# Shaping a minibinder for Csac_2148

A tyrosine offers its aromatic ring from a strand of the target, UPF0102 protein Csac_2148 of Caldicellulosiruptor saccharolyticus. Around it, strands and loops mix hydrophobic and charged side chains. Every structure and binding effect here is computed, not measured.

Target: MNKRELGNSGEEKAVEFLKKMGYEILHRNFRCKLGEVDIIAKEGNTIVFVEVKTRRSLKFGYPSEAITMTKQRHLKRVAEYFVQRQKAKNCMYRFDVVEVYMNVKNEVLDINLIKNAF

Starting binder: SEFERLMSKLRRLARRFRRAIKAGDLREARRVYRKLKRVYGQLQDEIVRNPEYRPYQRDVNRMWSRYIRMFLEYVEALQ

The predicted pose of the binder on its target:
């Protein structure tokens, strides 16, 4: 499975996980000129912008590696763009991270949700 | 408060978790890891509902990331 296929598989697992956690999925792979975000969802009255991090083999990476300040800035601008276009009233937003850990056989070992990641 | 209760529970589970890993007790380590994950989820919900705890969000996330790493490295080492 190549890097794109691994990322797509991880995103599908993240979507299923978020639905089980009570999130309503609004968009997948949202793109605009300011950037892109993997998942836009809703939890209650809060719009949640979700980044999915998929990792194979734990020996080369640790969970919850920080998203760079540059990436955070881009995601915040995308979020503001999205909220304004939706004309949502009383709508709060936040940024969550879903980490999907897979073994070498592409079996899911663990999925972790980190709310208010930044 | 509920936040303080959950933080205390997290600390107790963390000690139990470290002991299980040191003892090589995989069954216990898995059981405690699931409890840690549940308590972390409850802490997340408390912070979302109570803005006064928002300043603790980063530290709570860092603590949880450490326990994820400890468990997954332990399990991978057994393979």
């Amino acid at each position: 499975m190549n890097k794109r296929e691994l990322g797509n598989s991880g995103e599908e697992k993240a979507v299923e996980f978020l639905k089980k956690m009570g999130y309503e999925i609004l968009h997948r792979n949202f793109r605009c000129k300011l950037g892109e975000v993997d998942i836009i969802a809703k939890e209650g009255n809060t719009i949640v912008f979700v980044e999915v991090k998929t990792r194979r083999s734990l020996k080369f990476g640790y969970p919850s590696e920080a998203i760079t300040m540059t990436k955070q800035r881009h995601l915040k601008r995308v979020a503001e763009y999205f909220v304004q276009r939706q004309k949502a009233k009383n709508c709060m937003y936040r940024f969550d991270v879903v980490e999907v850990y897979m073994n070498v056989k592409n079996e899911v070992l663990d999925i972790n949700l980190i709310k208010n990641a930044f | 408060s509920e936040f303080e209760r959950l933080m205390s529970k997290l600390r107790r589970l963390a000690r139990r978790f470290r002991r299980a890993i040191k003892a090589g007790d995989l069954r216990e380590a898995r059981r405690v890891y699931r409890k840690l994950k549940r308590v972390y989820g409850q802490l997340q919900d408390e912070i979302v509902r109570n803005p006064e705890y928002r300043p603790y969000q980063r530290d709570v996330n860092r603590m949880w990331s450490r326990y994820i790493r400890m468990f997954l490295e332990y399990v991978e080492a057994l393979q």

The 79-residue binder starts with helix 2 pairing charges with target D110 and K115, and helix 3 lying against target Y101 and its neighbours. Each candidate is built from, and compared with, the template: the best design so far. Edits always name binder residues.

## Candidate 1

Problem: What do R69→V and L72→M do in helix 3?

Solution: Predicted affinity holds about level, and the template stays. V69 gives up arginine's packing on target Y62, while flexible M72 trades target L58 and Y101 for F60, L109 and D110. Losses and gains may cancel.

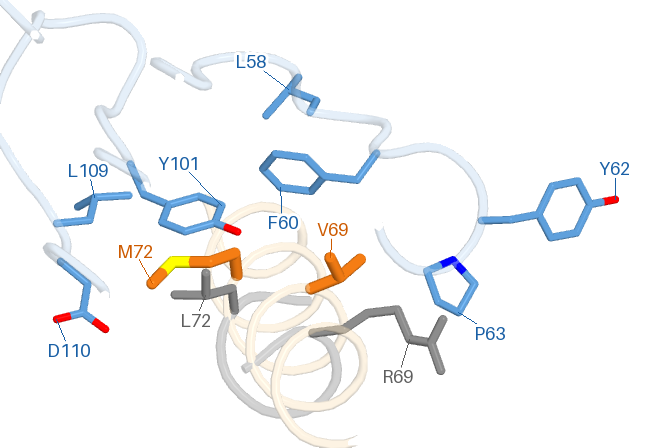
R69→V and L72→M near target F60, Y62 and Y101, with old side chains gray, new ones orange and target residues blue. Throughout, dashed lines are the polar contacts of just the one model drawn; the text counts only contacts that most of the models share.

## Candidate 2

Problem: How does N61→V with L72→E fare?

Solution: Predicted affinity falls sharply, and no reliable pose emerges. In the template, N61 touches target I114, and L72 meets target L58 and Y101. A charge probably suits that hydrophobic patch poorly, though either edit could be responsible.

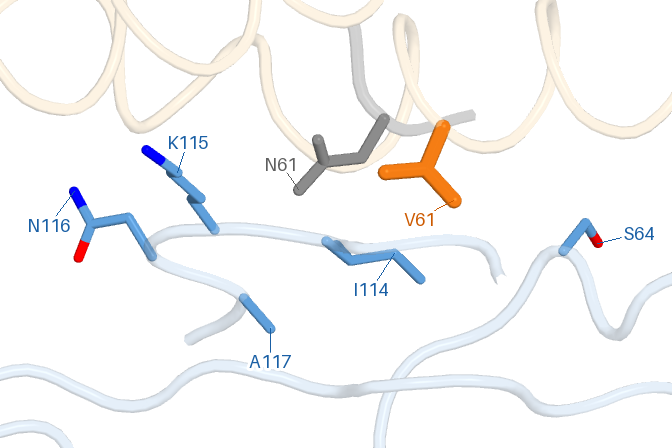
N61→V near target I114, K115 and N116.

## Candidate 3

Problem: What follows from K37→E and N61→Q?

Solution: The modelled interaction gets much weaker, with no dependable placement. K37 forms a salt bridge with target D110, so glutamate would turn attraction into repulsion. The longer amide at 61, beside target I114, may also contribute.

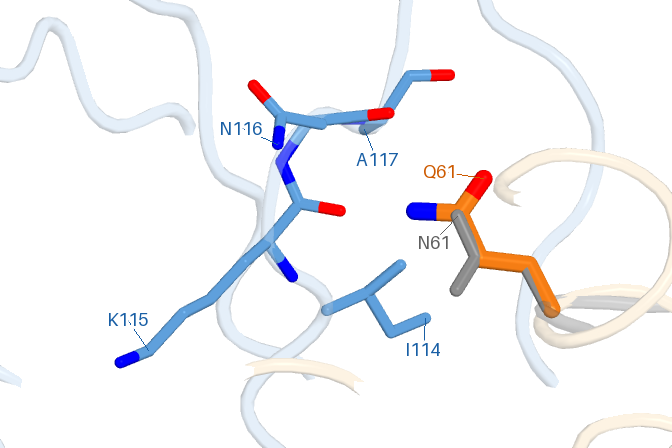
N61→Q, overlaid on the template's pose, near target I114 and K115.

## Candidate 4

Problem: What happens with D45→P, R54→H, S65→T and E73→D?

Solution: Predicted affinity decreases, and the pose is uncertain. Proline cannot keep D45's salt bridge to target K115 and may distort helix 2. R54's contact with target N116 is also at stake, while positions 65 and 73 only graze the target.

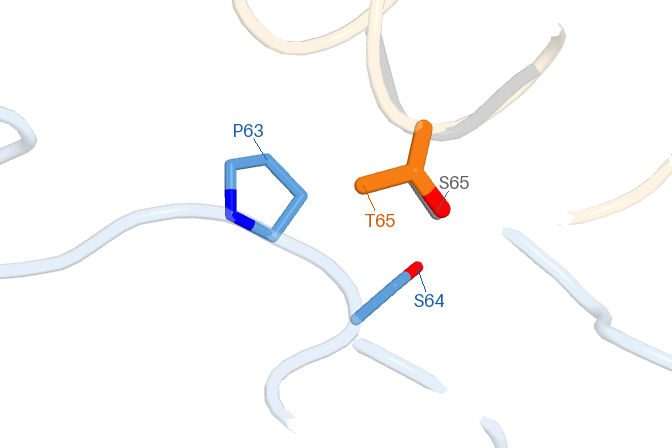
S65→T, overlaid on the template's pose, near target P63 and S64.

## Candidate 5

Problem: How do K37→R and R69→M compare with the template?

Solution: The modelled interaction gets weaker. R37 keeps the salt bridge to target D110, but hydrogen-bonds to target N112 instead of the I111 backbone. M69 moves from target Y62 to L58, which binder E76 releases. Preserving charge may not preserve fit.

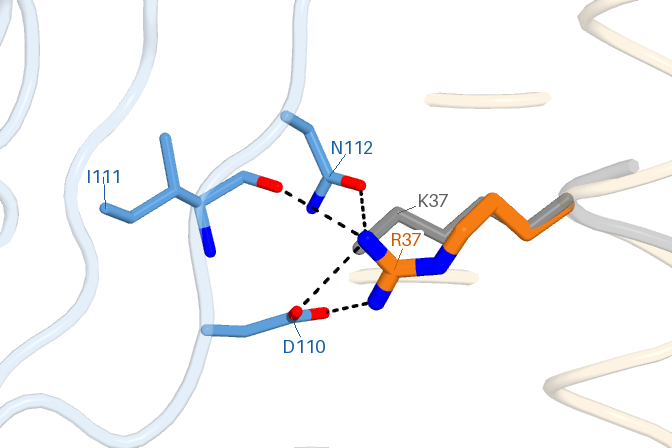
K37→R beside target D110, I111 and N112.

## Candidate 6

Problem: What comes of R38→M, G41→Y, Q57→H and R58→P?

Solution: Predicted affinity rises, and all four edits enter the template. Where glycine offers no side chain, Y41 packs against target M21 and L113 and hydrogen-bonds to target N112 and the L113 backbone. This plausibly outweighs Q57's lost hydrogen bonds to target K115 and N116, although no edit is tested alone. M38 and P58 make no lasting contact.

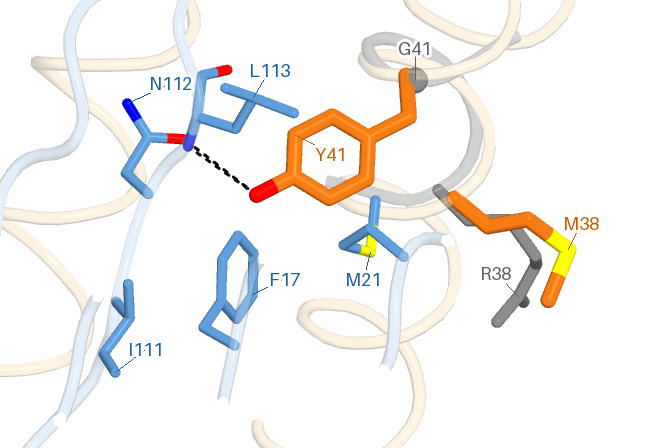
G41→Y and R38→M near target F17, M21 and L113.

## Candidate 7

Problem: What is the effect of Q44→Y and N61→L?

Solution: Predicted affinity decreases steeply, and the binder shifts. Q44's amide hydrogen-bonds to the backbone of target L113 and K115, whereas the bulky tyrosine merely brushes them. L61 meets target P63 and I114, but binder W64 loses its hydrogen bond to target N112.

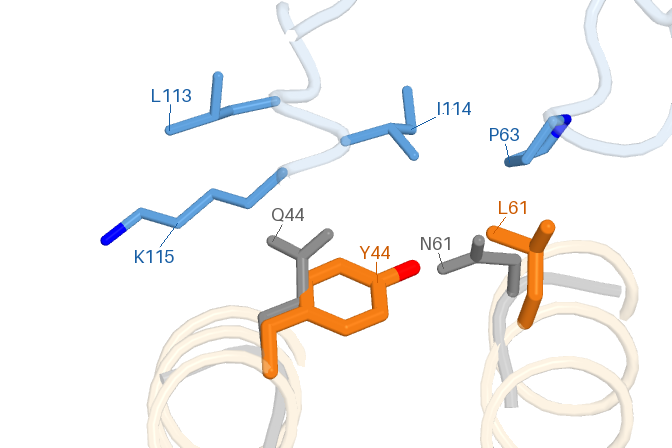
Q44→Y and N61→L near target P63 and L113 to K115.

## Candidate 8

Problem: Where do Y40→S, N61→M, I68→A and L72→K lead?

Solution: The modelled interaction gets far weaker. Small A68 loses isoleucine's packing on target Y101 and N112, and charged K72 leaves the patch around target F60, Y101 and L109. S40 loses a glancing contact, while M61 meets target I114. Lost hydrophobic cover is a likely cost.

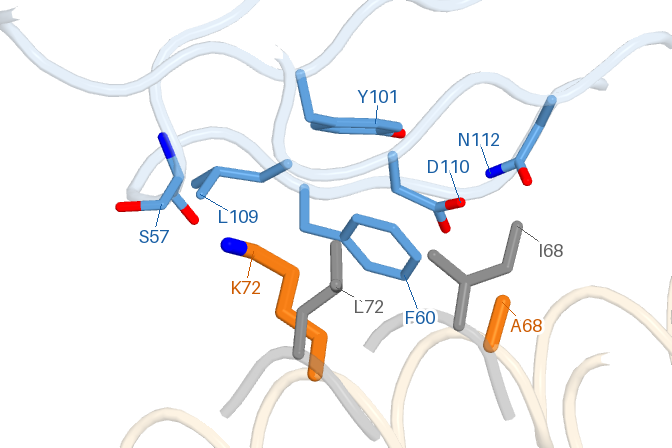
I68→A and L72→K near target F60, Y101 and N112.

## Candidate 9

Problem: What do A14→M and V48→I bring?

Solution: Predicted affinity increases, and both edits join the template. V48 hardly reaches target K115 and N116, but isoleucine, one carbon larger, rests against both. That closer fit may explain the gain, though M14, which makes no steady target contact, could help indirectly.

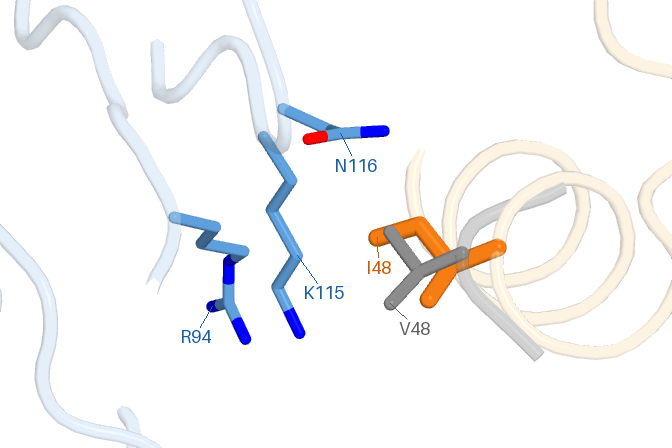
V48→I near target R94, K115 and N116.

## Candidate 10

Problem: What results from Y41→H, I48→Y, L72→F and E73→D?

Solution: Predicted affinity falls a long way, leaving no trustworthy pose. Smaller, more polar histidine may not match Y41's packing on target M21 and L113. Rings at 48 and 72 may crowd surfaces that aliphatic side chains fit. The causes cannot be separated.

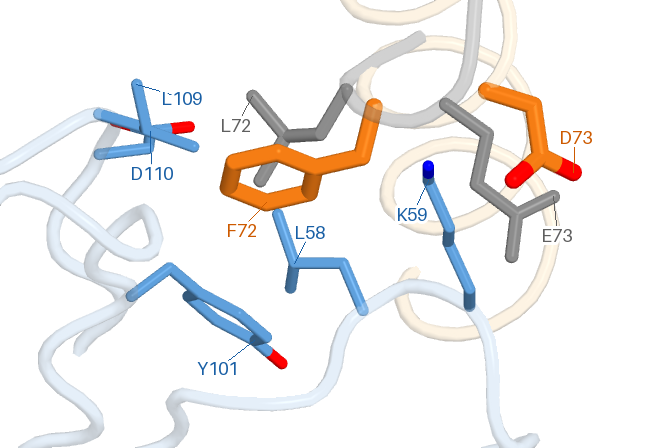
L72→F and E73→D, overlaid on the template's pose, near target L58, Y101 and L109.

## Candidate 11

Problem: How does the binder respond to N50→H and N61→L?

Solution: The modelled interaction weakens greatly. Loop position 50 has no steady target contact before or after. L61 sits against target I114, which asparagine only skims, and binder L72 loses contact with target D110. These small changes do not explain so large a drop.

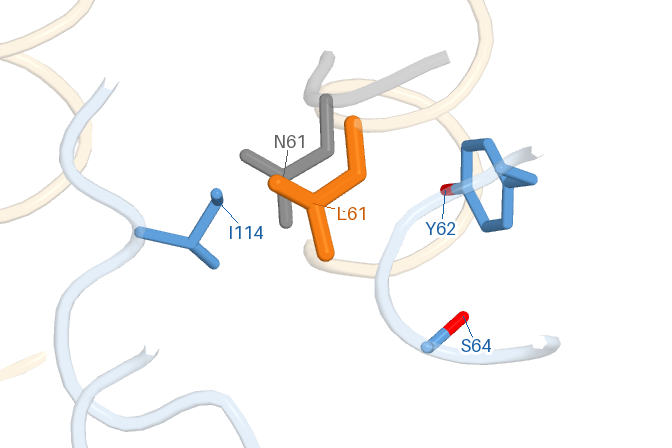
N61→L near target Y62, S64 and I114.

## Candidate 12

Problem: What do I68→L and E73→R change?

Solution: Predicted affinity rises, making this the template. L68 keeps isoleucine's partners, target Y101 and N112. Unlike glutamate, R73 reaches target F60 and G61. Arginine's long chain and flat tip suit an aromatic neighbour, but leucine's shape may also help.

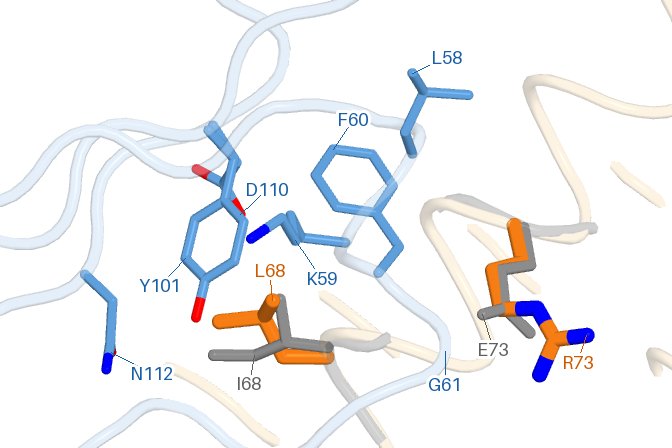
I68→L and E73→R near target F60, G61, Y101 and N112.

## Candidate 13

Problem: How do R73→E and E76→L turn out?

Solution: Predicted affinity decreases. E73 loses arginine's contacts with target F60 and G61. L76 keeps target L109 but lets go of F60, as does binder R69. Uncovering that ring is a plausible cause.

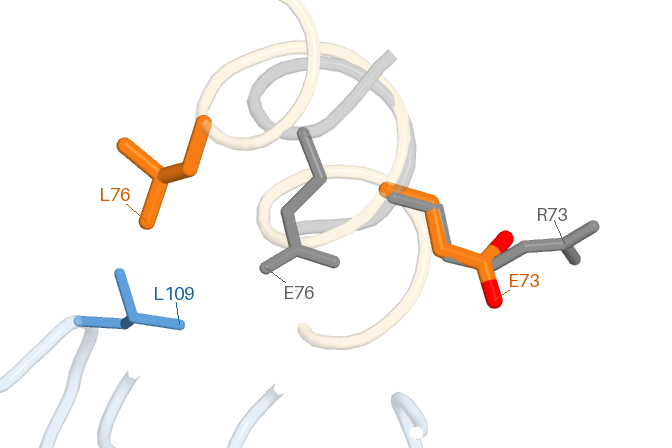
E76→L and R73→E near target L109, with the old binder overlaid on the new pose.

## Candidate 14

Problem: What happens with R19→E in helix 1 and F71→Y in helix 3?

Solution: Predicted affinity is essentially unchanged, so the template stands. Neither position holds a target contact before or after, which may explain the tolerance. Binder R69 leaves target F60 without evident cost.

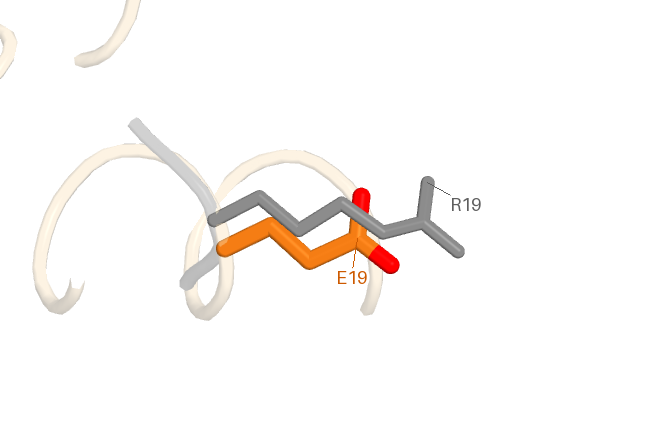
R19→E, with no target residue close enough to draw.

## Candidate 15

Problem: What follows from K37→Q, I48→A, L68→P and R73→L?

Solution: Predicted affinity falls heavily, and no convincing pose is found. Neutral Q37 cannot form a salt bridge with target D110, and proline may kink helix 3 opposite target Y101. The shorter A48 and L73 may also fail to reach target K115 and F60, respectively.

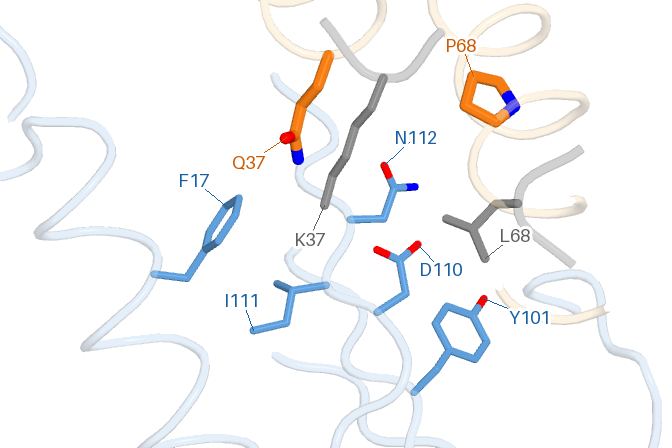
K37→Q and L68→P near target Y101, D110 and N112.

## Candidate 16

Problem: How does L68→R with E76→L fare?

Solution: The modelled interaction gets much weaker. R68 retains leucine's packing partners and adds a salt bridge to target E99 and a hydrogen bond to target Y101. However, L76 leaves target F60 and L109 for S57 and L58, binder L72 and R73 lose F60, and binder D45 nears the like-charged target E43. The new bonds apparently cannot offset this rearrangement.

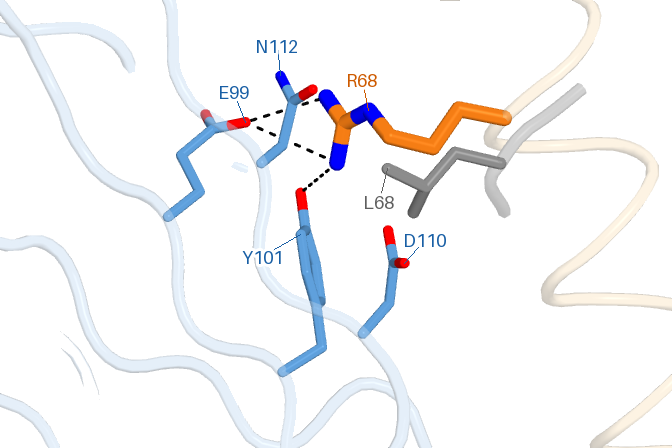
L68→R near target E99, Y101 and N112.

## Candidate 17

Problem: What comes of pairing Y40→S with F71→Y?

Solution: Predicted affinity falls, and the template is kept. Y40 lightly touches target N112, L113 and I114, and serine loses even that. Since F71→Y is tolerated in candidate 14, Y40→S is the likelier cause, perhaps because the ring supports neighbouring side chains.

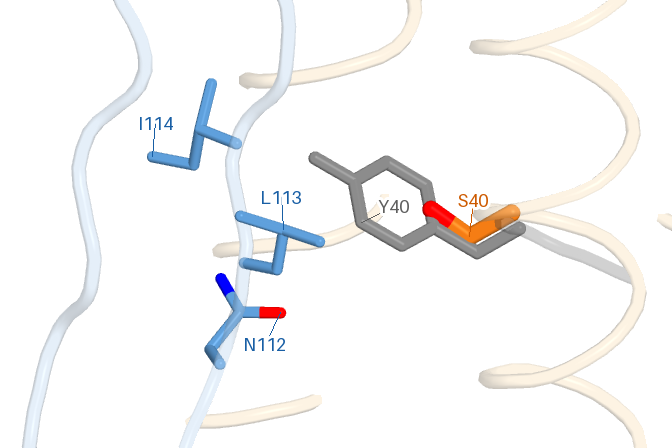
Y40→S near target N112, L113 and I114.

## What this target wants

Candidate 12 is best overall, with a confidently modelled interface and predicted affinity far above the start. It carries A14→M, R38→M, G41→Y, V48→I, Q57→H, R58→P, I68→L and E73→R.

Final binder: SEFERLMSKLRRLMRRFRRAIKAGDLREARRVYRKLKMVYYQLQDEIIRNPEYRPYHPDVNRMWSRYLRMFLRYVEALQ

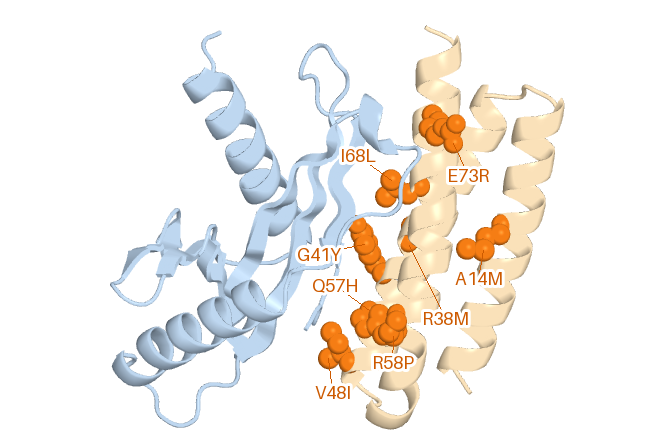
The final complex, with the target pale blue, the binder pale orange and side chains that differ from the start as orange spheres.

On binder helix 2, the predictions favor complementary charges and hydrogen bonds along the target's strand: Y33 and K37 at D110, Q44 at the L113 and K115 backbone, and D45 at K115. They also favor aromatic Y41 against target M21 and L113, branched I48 against target K115 and N116, and a retained Y40.

On helix 3, they favor leucines at 68 and 72 over target Y101, W64 hydrogen-bonding to target N112, and the long side chains of R69, R73 and E76 around target F60.

They disfavor designs that remove the positive charge at 37, put charges at 68 or 72, or place proline at contact positions. Every candidate replacing binder N61 has much lower predicted affinity, so asparagine is the safer choice there. Because edits always come in groups, each of these preferences remains an inference.